The target is a DsrE family protein from a Nitrospinota bacterium, and the binder is a nanobody, a single antibody domain. Numbering is sequential along each chain as shown.

Target sequence: MAKKLGILLFNGPDSQDVHTAIGLAESALARGVEVDIFMMHKAVLNSAVPALEALADKGARITVCAHNADQLKAARSEKFHYGSQYDHANIVADSDRYLAFV

Starting nanobody: EVQLQASGGGLVQAGGSLRLSCAASGSDFIVKIRAWYRQSPGKERELVAKSADGRTTYADSVKGRFTISNDAAKNTVDLQMNSLKPEDTAVYYCNALVVYRAGRILIYDNVWGQGTQVTVSS

Folding the sequences together gives this model.
Amino acid sequence: MAKKLGILLFNGPDSQDVHTAIGLAESALARGVEVDIFMMHKAVLNSAVPALEALADKGARITVCAHNADQLKAARSEKFHYGSQYDHANIVADSDRYLAFV
Amino acid sequence: EVQLQASGGGLVQAGGSLRLSCAASGSDFIVKIRAWYRQSPGKERELVAKSADGRTTYADSVKGRFTISNDAAKNTVDLQMNSLKPEDTAVYYCNALVVYRAGRILIYDNVWGQGTQVTVSS
């Protein structure tokens, strides 16, 4: 049975949230669970955290709010998807479990 | 952890009625969406009825015959099934989207009950 974990990150790099989310995502991926992460607000600045690109390499789908990334001049990665709240809504709708770090 | 328990299935003749009940157990959660799905062998699970934000939605094949309702006193969501037809034969599953808190994390959990068999003989 395929399971999907959705994760919302809201807080920026000053928070421990991104590191906690990476740990949870790695554990989920190891169990064959699909992982979708959405970053909005200051969380788009977590794009500079190298472990997120490594997580994408392991199969997590990482979506960054394009508007917030432009506003805050977040680092860009070809490994991330740049989207909007439509993408966030799809993650919420498609996930068996959804975690919101706020 | 939230658990859902579906009950009320059984064997009934065409034209008859059954009432399914789905009880939620657990603590410190809010239920955002309640739904009933059904699945016949070899077919995909299909939505039968959904209750969200005070609105209800029904599959076209059951409109006018089935009613989803909440029983706040028993903390259940019920599906009243009238004018049953042989094509209503299926395993019926209750489903809920629940929200609870774990520290700083809000968890939205899509929870499924065990199925209850409904068999409608002609």

Every structure and every binding outcome discussed here was computed, not measured in a laboratory.

The first variant carried the substitution isoleucine 107 to aspartate, in the binder's third CDR loop (CDR3), and it was predicted to weaken binding severely. In the starting design, which served as the first baseline, Ile107 packed against the target's Arg97 and Leu99, both on a strand. Asp107 had no reliably modelled position. A likely reason is that a charged carboxylate is a poor substitute for a greasy side chain beside Leu99. The baseline was unchanged.

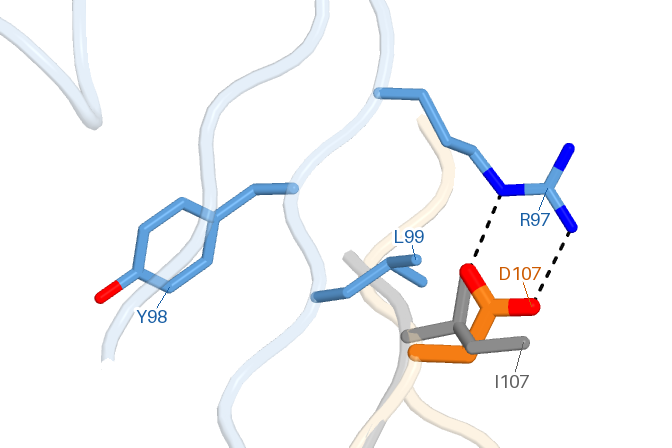
Isoleucine 107 to aspartate, with the old side chain in gray, the new one in orange and target residues Arg97, Tyr98 and Leu99 in blue. The close-ups each come from a single predicted structure, whose polar contacts are dashed; the description keeps to bonds found in a majority of the models.

Next came asparagine 110 to lysine, near the end of CDR3. With this substitution, the binder's engagement with the target was likely enhanced. Asn110 had paired with the target's Asp96, backbone to backbone, and packed on it. Lys110 kept the backbone pairing, while its side chain hydrogen-bonded to the backbone of Ala93 and Ser95 and packed on Ser95. The longer, charged side chain probably helped by reaching these polar backbone groups. This variant became the baseline.

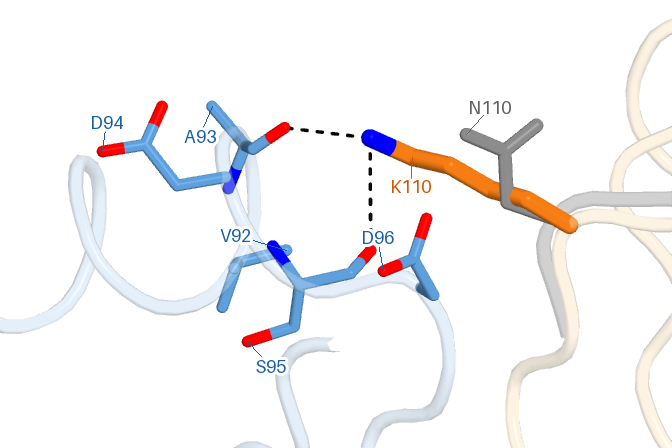
Asparagine 110 to lysine, shown with target residues Val92, Ala93, Asp94, Ser95 and Asp96.

The variant combining leucine 106 to tyrosine with isoleucine 107 to phenylalanine was predicted to show weaker binding than the baseline. Leu106 had offered a backbone hydrogen bond to the target's Ala100. Tyr106 kept it and added packing on Val102, while Phe107 still packed on Arg97 and Leu99, as Ile107 had. The contacts therefore do not explain the loss, and the pair cannot be separated. The baseline stayed.

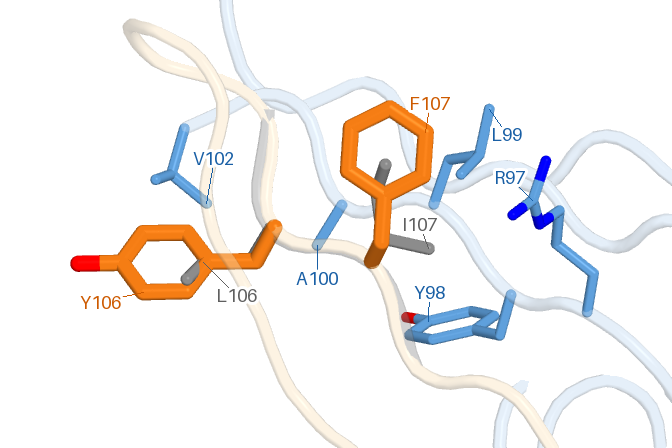
Leucine 106 to tyrosine and isoleucine 107 to phenylalanine, shown with target residues Arg97, Tyr98, Leu99, Ala100 and Val102.

Given lysine 110 to histidine, the variant was expected to fall far short of the baseline in binding the target. His110 made only marginal contact with Ser95 and Asp96, losing the lysine's hydrogen bonds to the backbone of Ala93 and Ser95 as well as the backbone pairing with Asp96. Elsewhere, Tyr100 of the binder lost its hydrogen bond to the target's Arg97, and the binder's Asp109 no longer packed on that arginine. Histidine's shorter side chain may simply have been unable to replace lysine's reach. The baseline stayed.

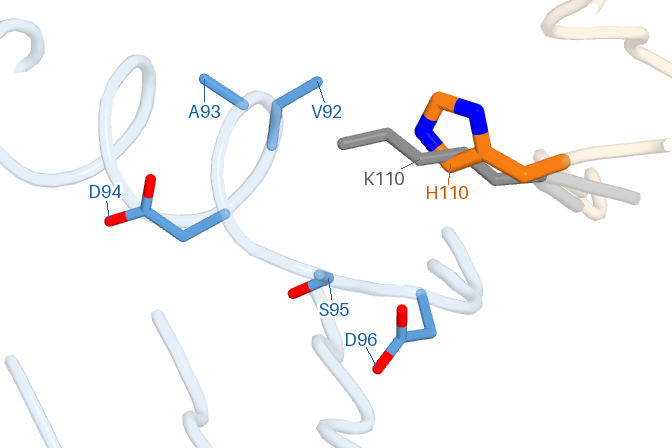
Lysine 110 to histidine, shown with target residues Val92, Ala93, Asp94, Ser95 and Asp96.

Four neighboring CDR3 substitutions were then combined: leucine 106 to tyrosine, isoleucine 107 to phenylalanine, tyrosine 108 to serine and aspartate 109 to valine. Together they were predicted to weaken binding severely. In the baseline, Tyr108 packed on the target's Tyr98 and paired with its backbone, and Asp109 formed a salt bridge with Arg97. None of the four new residues was placed with confidence. Valine has no charge to offer Arg97, which may have contributed, but the shares of the four cannot be told apart. The baseline was kept.

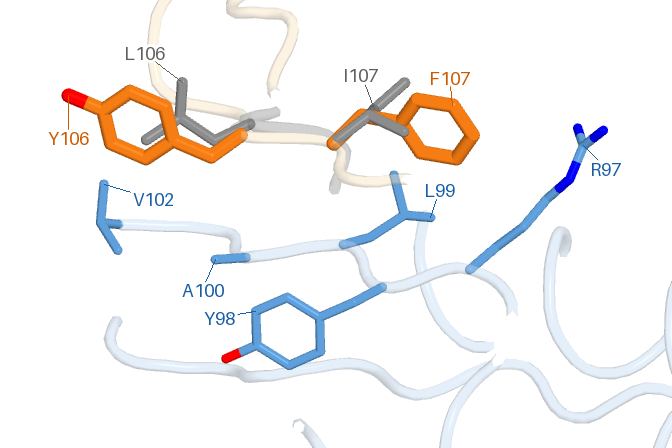
Leucine 106 to tyrosine and isoleucine 107 to phenylalanine, two of this variant's substitutions, shown with target residues Arg97, Tyr98, Leu99, Ala100 and Val102.

Another variant joined three substitutions in the first CDR loop (CDR1), valine 31 to threonine, lysine 32 to leucine and arginine 34 to methionine, with lysine 110 to asparagine in CDR3. If the binder took on this set, its engagement with the target would likely be severely impaired. The three CDR1 residues had made no steady contact with the target, whereas Lys110 held the backbone of Ala93, Ser95 and Asp96. None of the new residues settled into a trustworthy position. Losing lysine's side-chain reach may account for part of the drop, but the CDR1 contribution is unresolved. The baseline stayed.

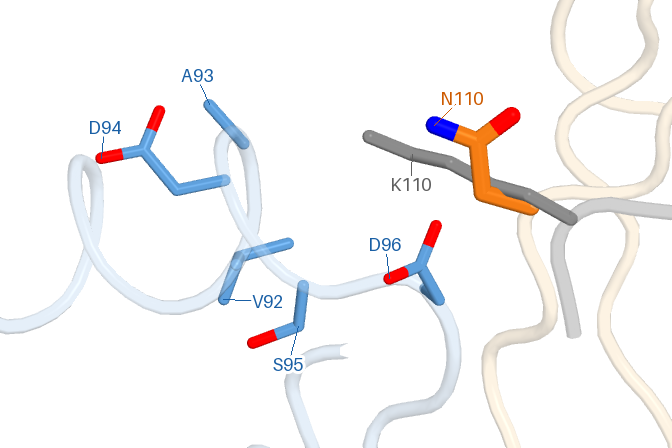
Lysine 110 to asparagine, one of this variant's substitutions, shown with target residues Val92, Ala93, Asp94, Ser95 and Asp96.

The variant with isoleucine 107 to tyrosine and aspartate 109 to glutamate was predicted to bind far less well than the baseline. Ile107 had packed on Arg97 and Leu99, and Asp109 had packed on Arg97 and formed a salt bridge with it. Neither replacement was modelled in a dependable position. Glutamate keeps the negative charge, so charge loss cannot be the reason; tyrosine's bulk and polarity are possible culprits, though the pair was not separated. The baseline stayed.

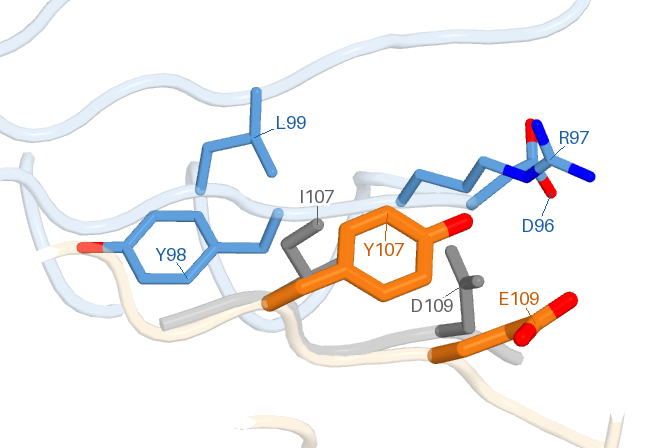
Isoleucine 107 to tyrosine and aspartate 109 to glutamate, shown with target residues Asp96, Arg97, Tyr98 and Leu99.

Given leucine 106 to arginine and tyrosine 108 to arginine, the variant was expected to surpass the baseline in binding the target. Arg106 kept the backbone hydrogen bond to Ala100 and added packing on Val102. Arg108 kept both the backbone pairing and the packing with Tyr98, and also packed on Val92, in a target helix. The extra contact made by these long side chains is a plausible reason, though credit cannot be divided between them. This variant became the baseline.

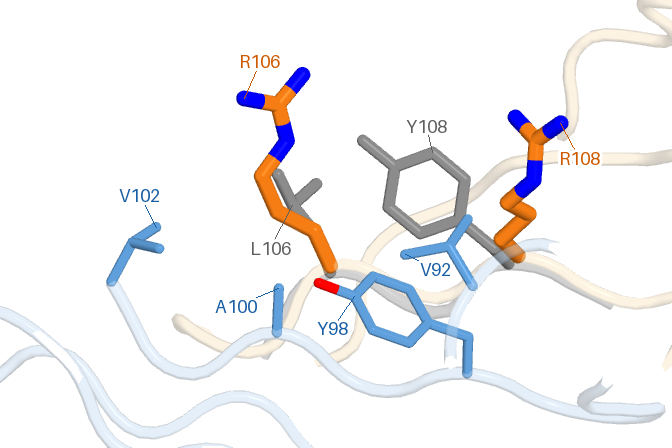
Leucine 106 to arginine and tyrosine 108 to arginine, shown with target residues Val92, Tyr98, Ala100 and Val102.

Valine 31 to threonine and arginine 34 to methionine in CDR1 were next combined with isoleucine 107 to valine and aspartate 109 to glutamate in CDR3. This set was predicted to improve binding. The CDR1 positions still made no steady contact. Val107 packed on Leu99 but not on Arg97, Glu109 kept both the packing and the salt bridge with Arg97, and Tyr100 lost its hydrogen bond to that same arginine. The listed contacts, if anything, shrank, so they do not explain the gain, and no single substitution can claim it. This variant became the baseline.

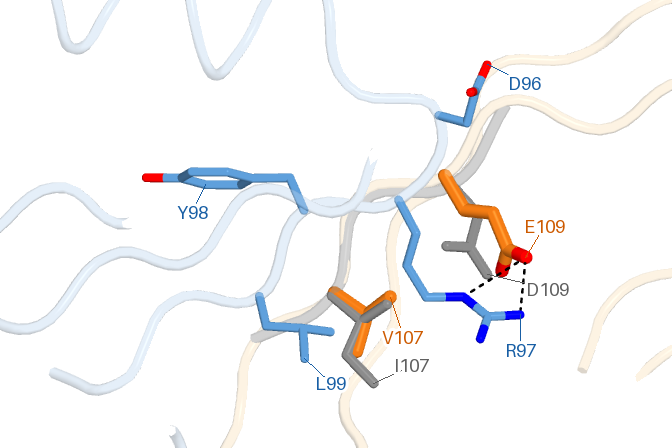
Isoleucine 107 to valine and aspartate 109 to glutamate, two of this variant's substitutions, shown with target residues Asp96, Arg97, Tyr98 and Leu99.

With lysine 110 to valine, the binder's engagement with the target was likely impaired. In this baseline, the side chain of Lys110 hydrogen-bonded to the backbone of Ala93, while its own backbone paired with Asp96. Val110 kept only the backbone pairing. A short hydrocarbon side chain cannot form the lost hydrogen bond, which probably explains the decline. The baseline stayed.

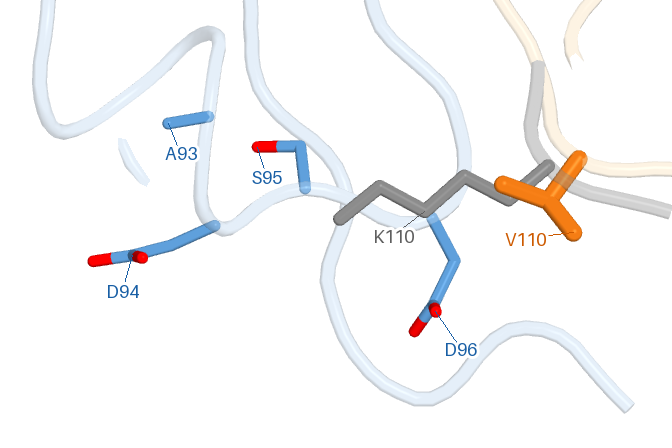
Lysine 110 to valine, shown with target residues Ala93, Asp94, Ser95 and Asp96.

The variant with lysine 110 to glutamine was predicted to show weaker binding than the baseline. Gln110 also kept the backbone pairing with Asp96 but lost the side-chain hydrogen bond to the backbone of Ala93. Glutamine is polar, yet shorter than lysine and uncharged, so polarity alone was apparently not enough. The baseline stayed.

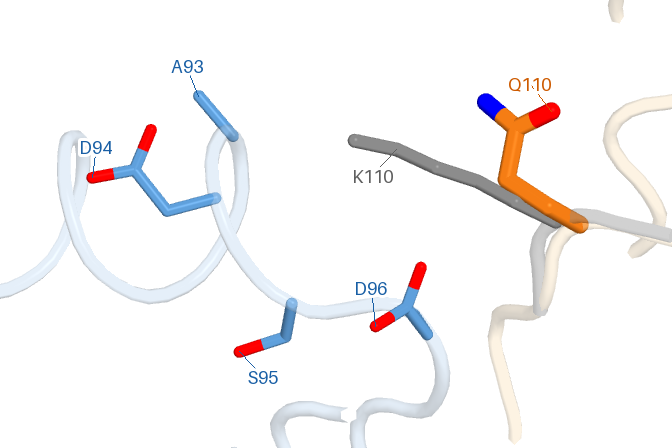
Lysine 110 to glutamine, shown with target residues Ala93, Asp94, Ser95 and Asp96.

Given isoleucine 105 to aspartate and arginine 108 to leucine, the variant was expected to fall far short of the baseline. Ile105 had packed on the target's Leu99 and Phe101. The side chain of Arg108 had hydrogen-bonded to the backbone of Val92 and packed on Val92 and Tyr98. The model gave neither new residue a convincing position. Placing a charge against the greasy Leu99 and Phe101 is a likely problem, but the leucine may have contributed too. The baseline stayed.

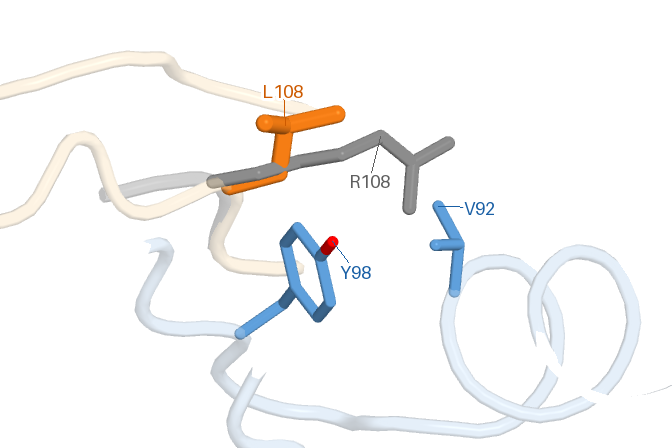
Arginine 108 to leucine, one of this variant's substitutions, with the variant laid onto the earlier design's pose and target residues Val92 and Tyr98 shown.

Arginine 104 to glutamine, arginine 108 to leucine, glutamate 109 to tyrosine and lysine 110 to leucine were then combined, and were predicted to weaken binding severely. Arg104 had formed a salt bridge with the target's Asp17 and a hydrogen bond to the backbone of Val102. All four replacements lacked a well-defined place in the model. The set removed four charged side chains, including both salt-bridge partners, which probably cost a great deal, though no one position can be blamed. The baseline stayed.

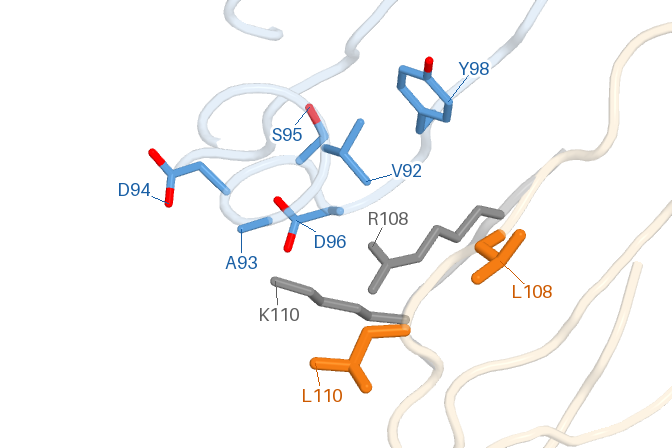
Arginine 108 to leucine and lysine 110 to leucine, two of this variant's substitutions, with the variant laid onto the earlier design's pose and target residues Val92, Ala93, Asp94, Ser95, Asp96 and Tyr98 shown.

If the binder took on isoleucine 105 to glutamate, its engagement with the target would likely be severely impaired. Glu105 still packed on Leu99 and Phe101, just as Ile105 had, so the contacts alone do not reveal the problem. The probable reason is the negative charge, which is costly to bury against hydrophobic neighbors. The baseline stayed.

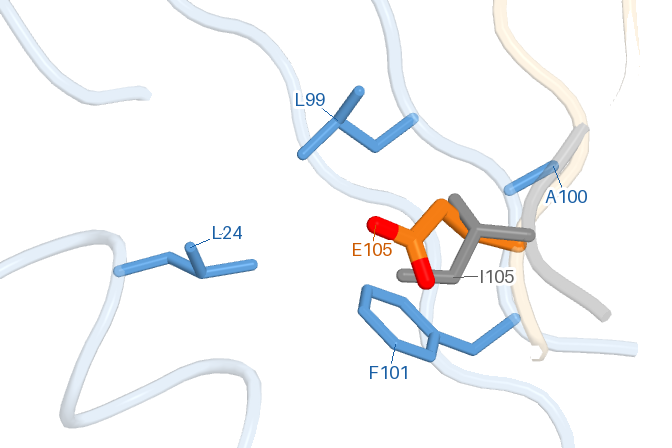
Isoleucine 105 to glutamate, shown with target residues Leu24, Leu99, Ala100 and Phe101.

The variant with arginine 106 to phenylalanine was predicted to bind about on par with the baseline. Phe106 kept the backbone hydrogen bond to Ala100 and exchanged packing on Val102 for packing on Ala100. With the backbone bond intact, one modest side-chain contact seems to have replaced another. The baseline was retained.

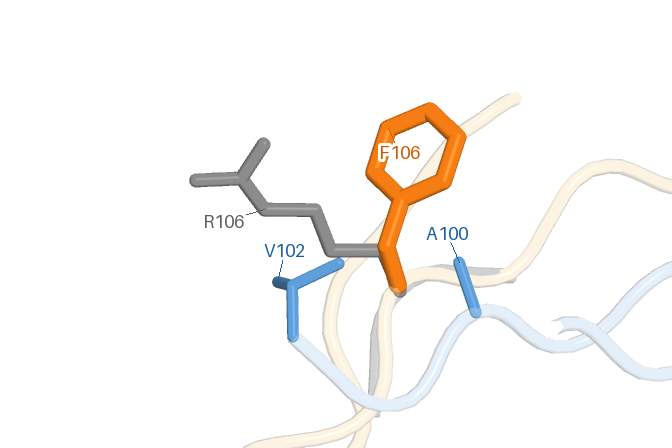
Arginine 106 to phenylalanine, shown with target residues Ala100 and Val102.

Given arginine 108 to tyrosine and glutamate 109 to aspartate, the variant was expected to fall short of the baseline. Tyr108 kept its backbone pairing and packing with Tyr98 but lost both contacts with Val92. Asp109 kept the salt bridge with Arg97 but not the packing. Val107 gained packing on Arg97, and Lys110 gained a hydrogen bond to the backbone of Ser95 and packing on that residue, yet these did not compensate. The shorter reach of the new side chains is a plausible reason, with the two shares unresolved. The baseline stayed.

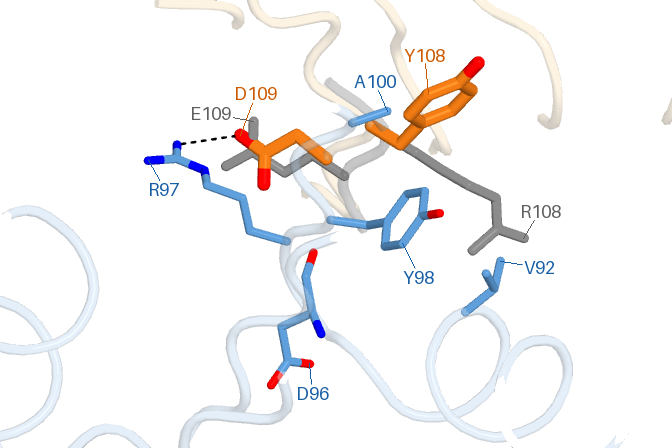
Arginine 108 to tyrosine and glutamate 109 to aspartate, shown with target residues Val92, Asp96, Arg97, Tyr98 and Ala100.

The best design overall was therefore the variant that introduced Thr31, Met34, Val107 and Glu109, built on the earlier Lys110, Arg106 and Arg108. Its predicted binding was far stronger than the starting design's.

Final nanobody: EVQLQASGGGLVQAGGSLRLSCAASGSDFITKIMAWYRQSPGKERELVAKSADGRTTYADSVKGRFTISNDAAKNTVDLQMNSLKPEDTAVYYCNALVVYRAGRIRVREKVWGQGTQVTVSS

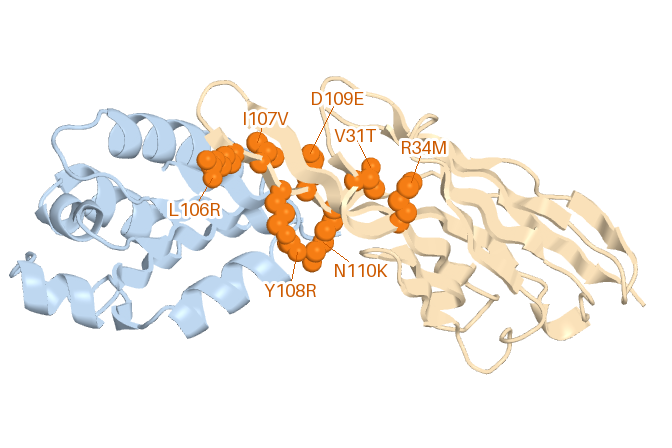
The whole final complex, with the target in pale blue, the binder in pale orange and the side chains that differ from the start as orange spheres.

What this target wants, according to the predictions, is a CDR3 that runs along its strand from Arg97 to Phe101, with backbone hydrogen bonds from binder positions 106, 108 and 110 to Ala100, Tyr98 and Asp96. Position 110 gave the clearest lesson: lysine was favored over asparagine, histidine, valine and glutamine, each tested against it, with histidine much the worst of the single substitutions. Position 105 needs a hydrophobic side chain such as isoleucine facing Leu99 and Phe101; glutamate alone was severely unfavorable there, and acids are best avoided. At position 107, aspartate was also severely unfavorable. Isoleucine and valine both appeared in favored designs, while the larger aromatics appeared only in weaker combinations, so their own effect remains uncertain.

Position 109 favors an acid facing Arg97, but the choice between glutamate and aspartate was never isolated. Arginine at 108 is supported by its contacts with Val92 and Tyr98, although every test there involved other substitutions. Position 106 is more tolerant, with arginine and phenylalanine about equal. Arg104 is worth keeping for its salt bridge with Asp17, though its replacement was tried only within a larger set. The CDR1 changes made no steady contacts, and their value remains open.